The target is an adhesin domain-containing protein from Streptomyces.

Target sequence: MDIRGGLKRGALTVDVNCQGKGQLTVMVKPVGLNFSLKCVDGKVTSTSNQLELKRTREHGTVSVTAPSRVRWALTVGR

Starting binder sequence: MERIEVDLSEIRRISPDDPVVRAAEAHMPPEFIERVRRLIRERPGREVYVYFAYDGRVLASHGNARRHAQ

Modelled complex:
């Protein structure tokens, strides 16, 4: 029986857009992916990162840290 | 400095017209909305979780987001 839902082994895409002056930091646990994005006024800055999940059923979180003046959108997909 | 934490177990399929995306249009640069919709459309069966943050507020497609001040 195939189990749907949760974190499946395989690729996970983490995509971020931001605008506003500041640094945005993303951390994906427990796999240890960490990246930053320098956000600026007047234009949209974007990055897309893929990570390989090594185990099915591993619970994970994505943390985004940024100043409140920064607007951002996080899209997490597989 | 604020930190938002999202549990990845809550990823689900959403449409490009999901209420969260429509609600975010009023508060986000149009480029954000266009990119998010494109990501959803490119893989219509793809499980997706979307967050928008602006002016200290958060809109999430589903589930709970935890906010931590630092």
């Amino acid at each position: 029986m195939d189990i749907r839902g949760g974190l499946k082994r395989g690729a996970l895409t983490v995509d971020v857009n931001c605008q506003g002056k500041g640094q945005l930091t993303v951390m994906v646990k427990p796999v240890g992916l960490n990246f930053s994005l320098k956000c600026v006024d007047g234009k949209v800055t974007s990055t897309s990162n893929q990570l390989e999940l090594k185990r099915t059923r591993e619970h994970g979180t994505v943390s985004v840290t940024a100043p409140s003046r920064v607007r951002w959108a996080l899209t997490v997909g597989r | 400095m604020e930190r938002i934490e999202v549990d990845l177990s809550e990823i689900r399929r959403i449409s490009p017209d999901d209420p969260v995306v429509r609600a975010a249009e009023a508060h986000m640069p149009p480029e954000f909305i266009e990119r998010v919709r494109r990501l959803i459309r490119e893989r219509p069966g793809r499980e997706v979780y979307v967050y928008f943050a602006y002016d200290g507020r958060v809109l999430a497609s589903h589930g709970n987001a935890r906010r931590h001040a630092q």

All structures and effects here come from computing and comparing predicted complexes, not from measurement.

## Step 1: E2I and R46D

The starting minibinder is the first template, the design on which edits are made. Its E2, in strand 1, pairs backbone to backbone with target A66, and its loop residue R46 rests against target R78. In this binder, the edits make little difference to predicted binding, so the template stays. I2 keeps the pairing and adds target S68, while D46 still meets target R78, with no evident benefit from the opposite charges.

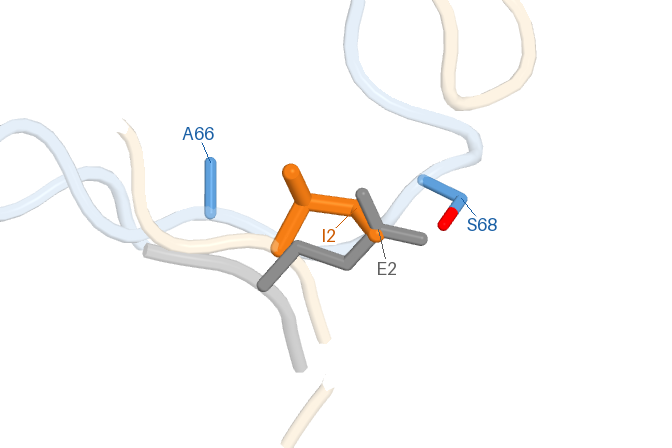
E2I beside target A66 and S68, with the old side chain gray, the new one orange and target residues blue. Here and below, any dashes link polar atoms that lie close in one sampled model; the text goes by what most predictions agree on, which may be fewer bonds.

## Step 2: E5T and R46D

Binder E5, in strand 1, lies against target T61, and R46 against target R78. This form is predicted to perform on a par with the template and is set aside. T5 adds a hydrogen bond to target S63, and D46 keeps the old contact. The new bond may simply replace one to water.

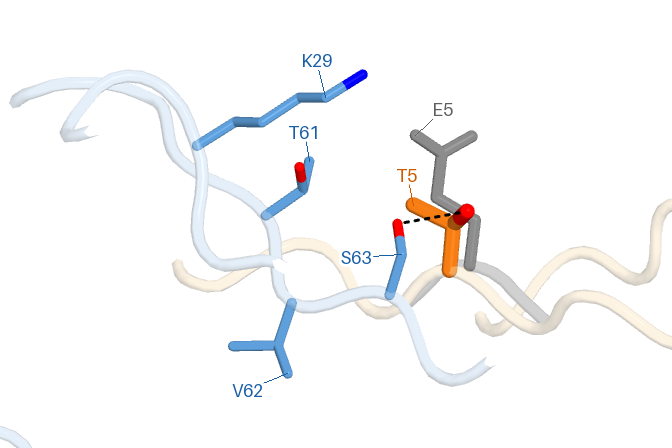
E5T with target K29, T61, V62 and S63.

## Step 3: I4M and D55Q

Binder I4, in strand 1, pairs with target V64 and touches target W72, while loop residue D55 forms a salt bridge with target R71. Predicted recognition of the target is about equal to the template's, and neither edit is kept. M4, also hydrophobic, preserves both contacts. Q55 only grazes target S68, suggesting that the salt bridge is dispensable.

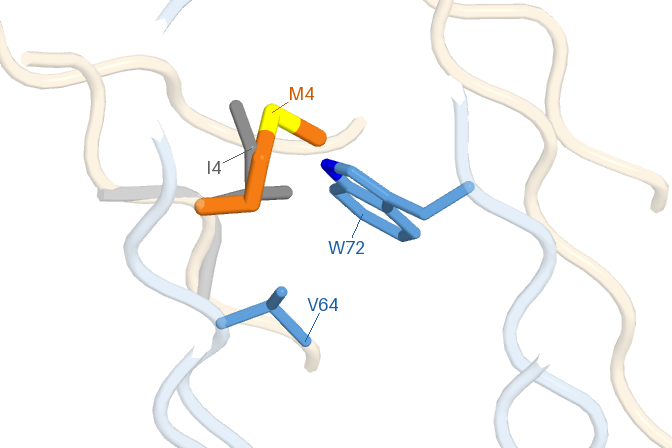
I4M with target V64 and W72.

## Step 4: E2T and V48F

Binder E2 pairs with target A66, and V48, in strand 2, skims target T75, V76 and G77. In the prediction these edits seem to do nothing, so the template stands. T2 retains the backbone bond. The larger F48 settles against target T75 and G77, but binder R3 and E5 lose contacts, perhaps offsetting any gain.

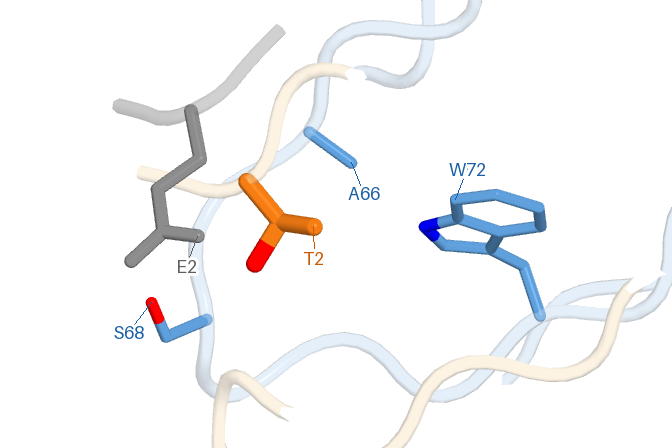
E2T with target A66, S68 and W72.

## Step 5: E5T and Q70G

Binder E5 touches target T61, and the terminal Q70 just brushes target T65. The computed verdict is that the pair is inconsequential, and it is dropped. T5 again hydrogen-bonds to target S63, while G70 makes no lasting contact at a position that had little to lose.

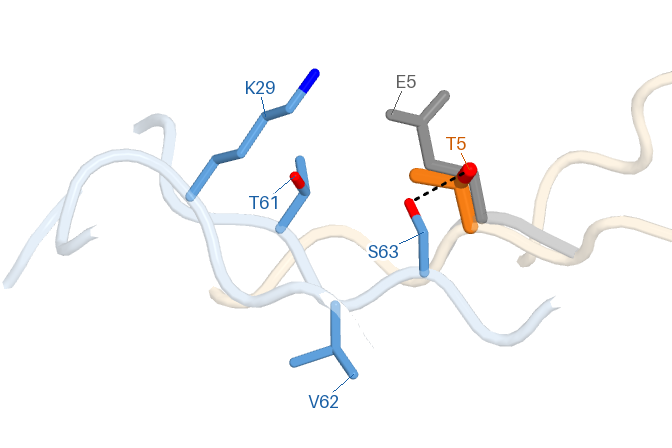
E5T beside target K29, T61, V62 and S63.

## Step 6: I11M and Y51V

Binder I11, in a loop, touches target V76. Y51, in strand 2, lies against target W72 and pairs with the backbone of target L74. Carrying both edits, the modelled complex appears far more stable, and this variant becomes the template.

M11 reaches across target V76, G77 and R78. V51 keeps the old contacts and now also nestles against target L74. Valine suits strands and may fit this hydrophobic patch better than bulky tyrosine, while flexible methionine covers more surface, but the credit cannot be divided.

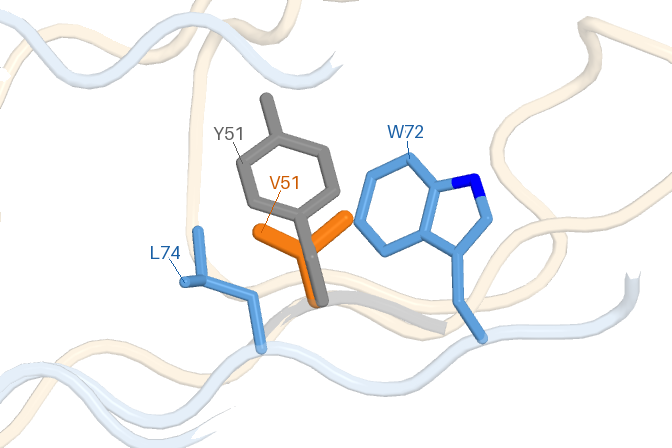
Y51V with target W72 and L74.

## Step 7: E2Q and E47W

Binder E2 now touches target S68 as well as A66. Loop residue E47 holds target R78 through packing, a backbone bond and a salt bridge. In this binder, the edits leave predicted binding about the same and are not kept. Q2 and W47 retain only their backbone bonds, so the lost contacts are probably minor or balanced by new ones from binder R3 and R43.

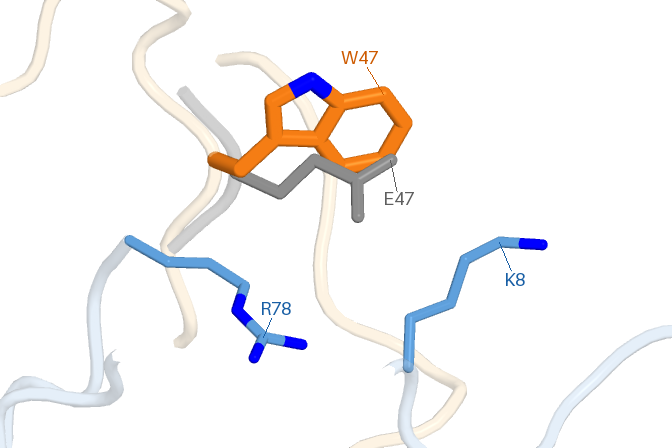
E47W with target K8 and R78.

## Step 8: S9E and F32V

Binder S9, in a loop, scarcely reaches target G5. F32, in helix 2, spreads over target N17, C18, Q19, V44, R71, W72 and A73. This form is predicted to perform better than the template, and both edits carry forward.

E9 lies against target H59 and hydrogen-bonds to it, a natural pairing of carboxylate and imidazole. V32 keeps only target N17 and V44, but binder M28 gains target W72 and binder P29 gains target R71. The smaller side chain may let its neighbors settle closer, though either edit could account for the improvement.

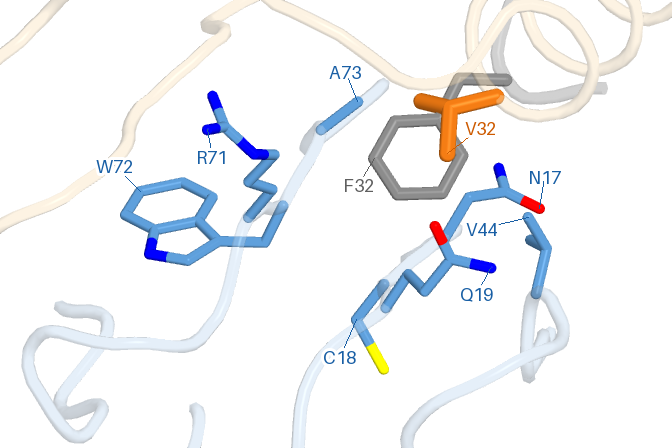
F32V with target N17, C18, Q19, V44, R71, W72 and A73.

## Step 9: Y54D

Binder Y54, in strand 2, covers target R69, V70 and R71. Predicted recognition in this variant roughly equals that of the template, which is retained. D54 touches only target R71, while binder R35 gains a salt bridge to target D15. The aromatic ring appears unnecessary here.

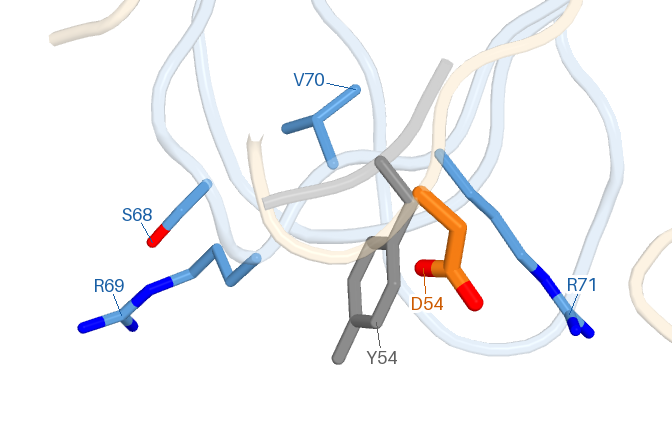
Y54D with target S68, R69, V70 and R71.

## Step 10: E5I and M28G

Binder E5 touches target T61, and M28, in the loop between the helices, rests on target R71 and W72. The edits seem to hurt predicted binding and are discarded. I5 only skims target T61 to S63, and G28 has no stable contact. Glycine probably leaves a gap and loosens the loop, although E5I may contribute.

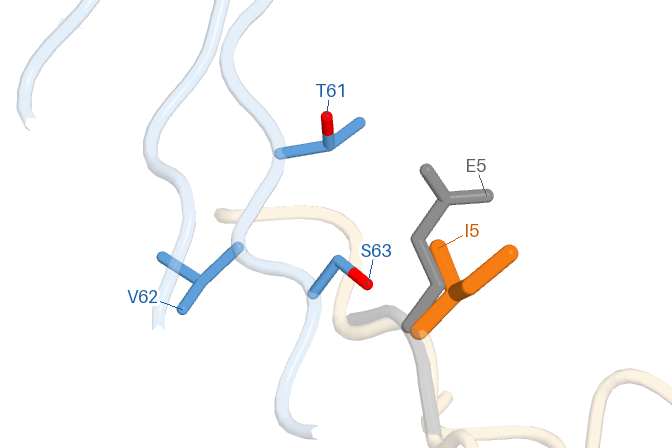
E5I with target T61, V62 and S63.

## Step 11: M28G and R46M

Binder M28 rests on target R71 and W72, while R46 now hydrogen-bonds to target T13 and the backbone of target G77 and R78. The computed verdict is that the pair is detrimental, so the template stays. G28 again loses its hold, and M46 touches target G77 and R78 without the hydrogen bonds. Two setbacks sharing M28G suggest that this side chain matters, though neither isolates it.

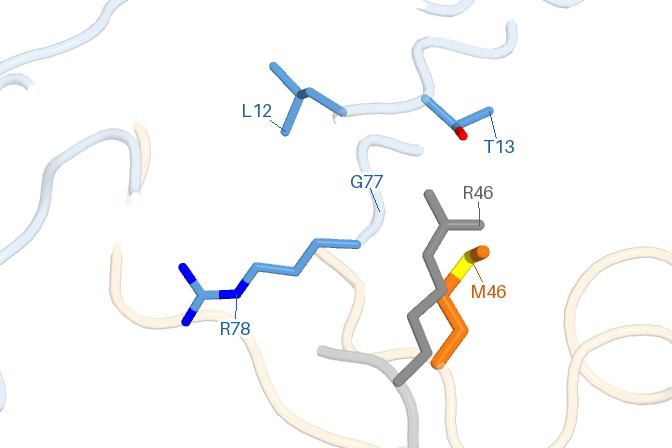
R46M with target L12, T13, G77 and R78.

## Step 12: H27Q and E31F

Binder H27, in helix 1, hydrogen-bonds through its backbone to target R71, and E31, in helix 2, touches target V44. With these edits, the modelled complex appears about as stable as the template's, and neither is adopted. Q27 and F31 make the same contacts as before. A backbone bond need not depend on the side chain, and the added ring finds no new partner.

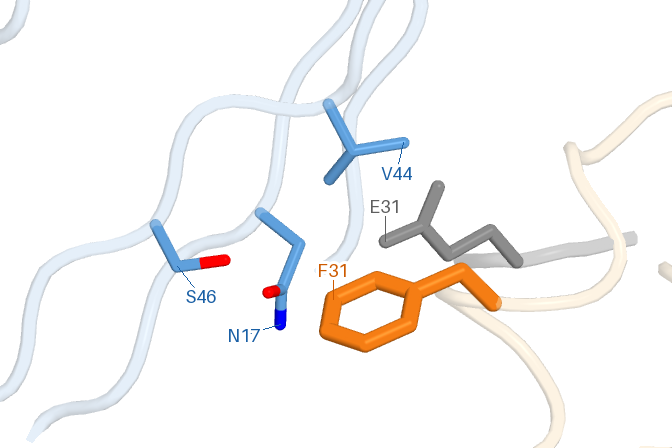
E31F with target N17, V44 and S46.

## Step 13: E2V

Binder E2 pairs with the backbone of target A66. In this binder, E2V boosts predicted binding and joins the template. V2 makes the same bond, while binder E9 gains one to the backbone of target G60. Valine's preference for strands is a tempting explanation, but isoleucine and threonine share it and brought no gain in earlier paired edits. The contacts do not settle the reason.

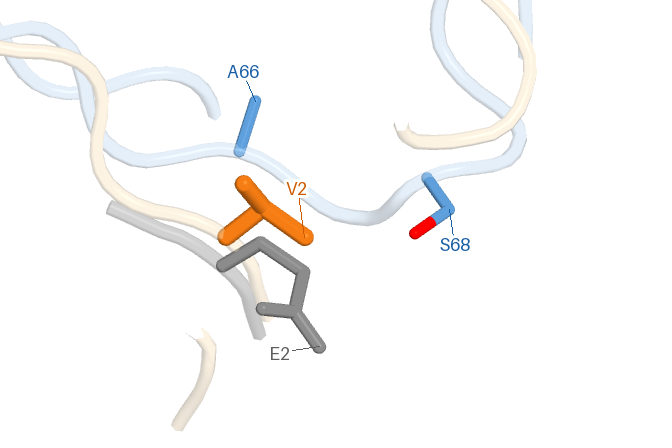
E2V with target A66 and S68.

## Step 14: F52L

Binder F52, in strand 2, sits against target A73. The F52L form is predicted to perform worse than the template and is dropped. L52 still touches target A73, so the local contacts do not explain the loss. Binder E5 and E9 lose contacts farther away, hinting that the ring helps position the binder as a whole.

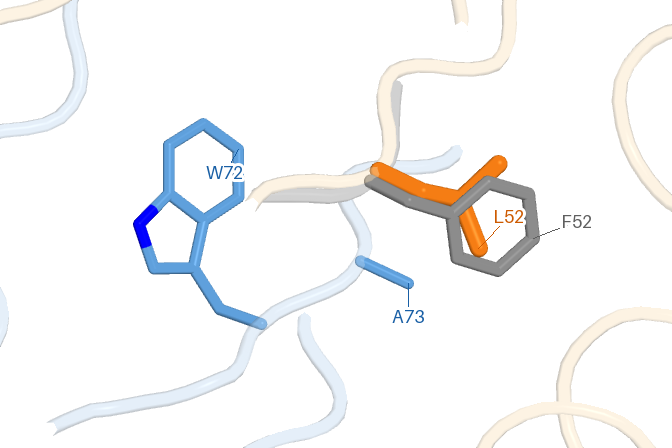
F52L with target W72 and A73.

## Step 15: I4S and L8T

Binder I4 meets target V64 and W72. Loop residue L8 nestles among target L7, G60, T61, V62 and V76. Predicted recognition is far poorer than in the template, which stays.

S4 keeps both contacts with a much smaller, polar side chain. T8 makes hydrogen bonds to target E58, G60 and R78 but loses the hydrophobic target residues L7, V62 and V76. Polar bonds apparently cannot replace buried nonpolar surface, though each edit's share is unknown.

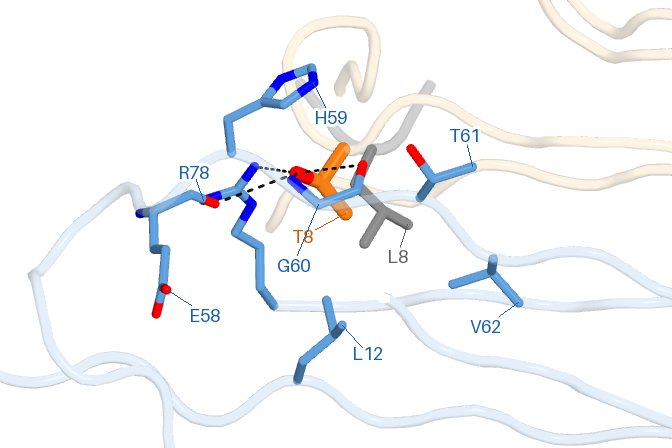
L8T with target L12, E58, H59, G60, T61, V62 and R78.

## Step 16: E9L

Binder E9 touches target G6 and hydrogen-bonds to target H59 and the backbone of target G60. The edit seems to hurt predicted binding and is not kept. L9 still lies against target H59, but its side chain cannot form hydrogen bonds. This site therefore appears to reward polar interactions over bulk alone.

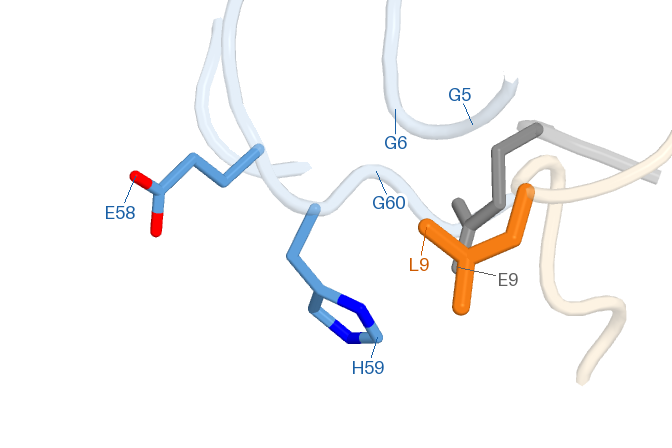
E9L with target G5, G6, E58, H59 and G60.

## Step 17: M28F and V51Y

Binder M28 rests on target R71 and W72, and V51 on target W72 and L74. The computed verdict is that the pair is strongly detrimental, and the template stands. F28 keeps both partners, whereas Y51 holds target L74 but loses W72. Together with step 6, this suggests that tyrosine fits poorly here, although M28F may also cost something.

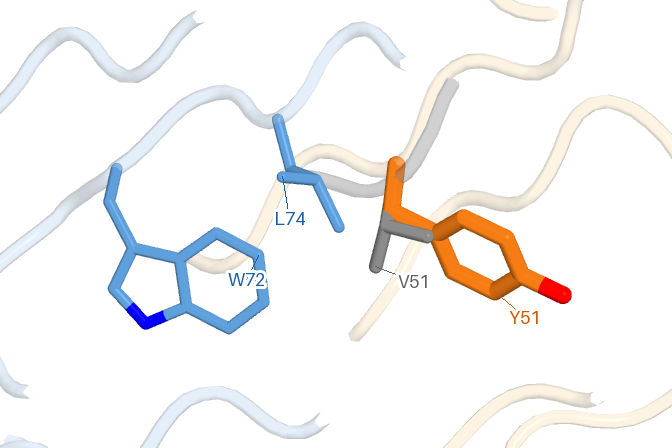
V51Y with target W72 and L74.

## What this target wants

The best design overall is that of step 13, carrying E2V, S9E, I11M, F32V and Y51V. It is predicted to bind far better than the start, and its interface is modelled with confidence.

Final binder sequence: MVRIEVDLEEMRRISPDDPVVRAAEAHMPPEVIERVRRLIRERPGREVYVVFAYDGRVLASHGNARRHAQ

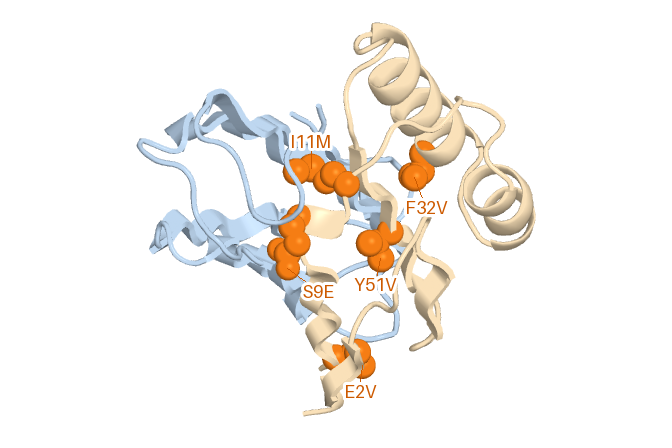
The final complex, with the target pale blue, the binder pale orange and side chains that differ from the start as orange spheres.

The predictions favor a binder that pairs backbones with two target strands. Binder positions 2, 4 and 6 pair with target A66, V64 and V62, and positions 49, 51 and 53 with target V76, L74 and W72.

On this frame they favor well-fitted hydrophobic side chains: isoleucine or methionine at binder position 4 and methionine at 28 against target W72, leucine at 8 and methionine at 11 around target V76, compact valine at 51 against target L74, and phenylalanine at 52 over target A73. Valine is also favored at 2 and accommodated at 32, while position 9 prefers a hydrogen-bonding glutamate beside target H59. Of these preferences, only those at 2, 9 and 52 rest on single edits.

The predictions argue against small polar residues at binder positions 4 and 8 together, glycine at 28, tyrosine at 51, and leucine at 9 or 52. The edits tried at 27, 31, 47, 48, 54 and 55 are tolerated, even where they remove a salt bridge, so fit at the central positions appears to matter more than extra contacts around them.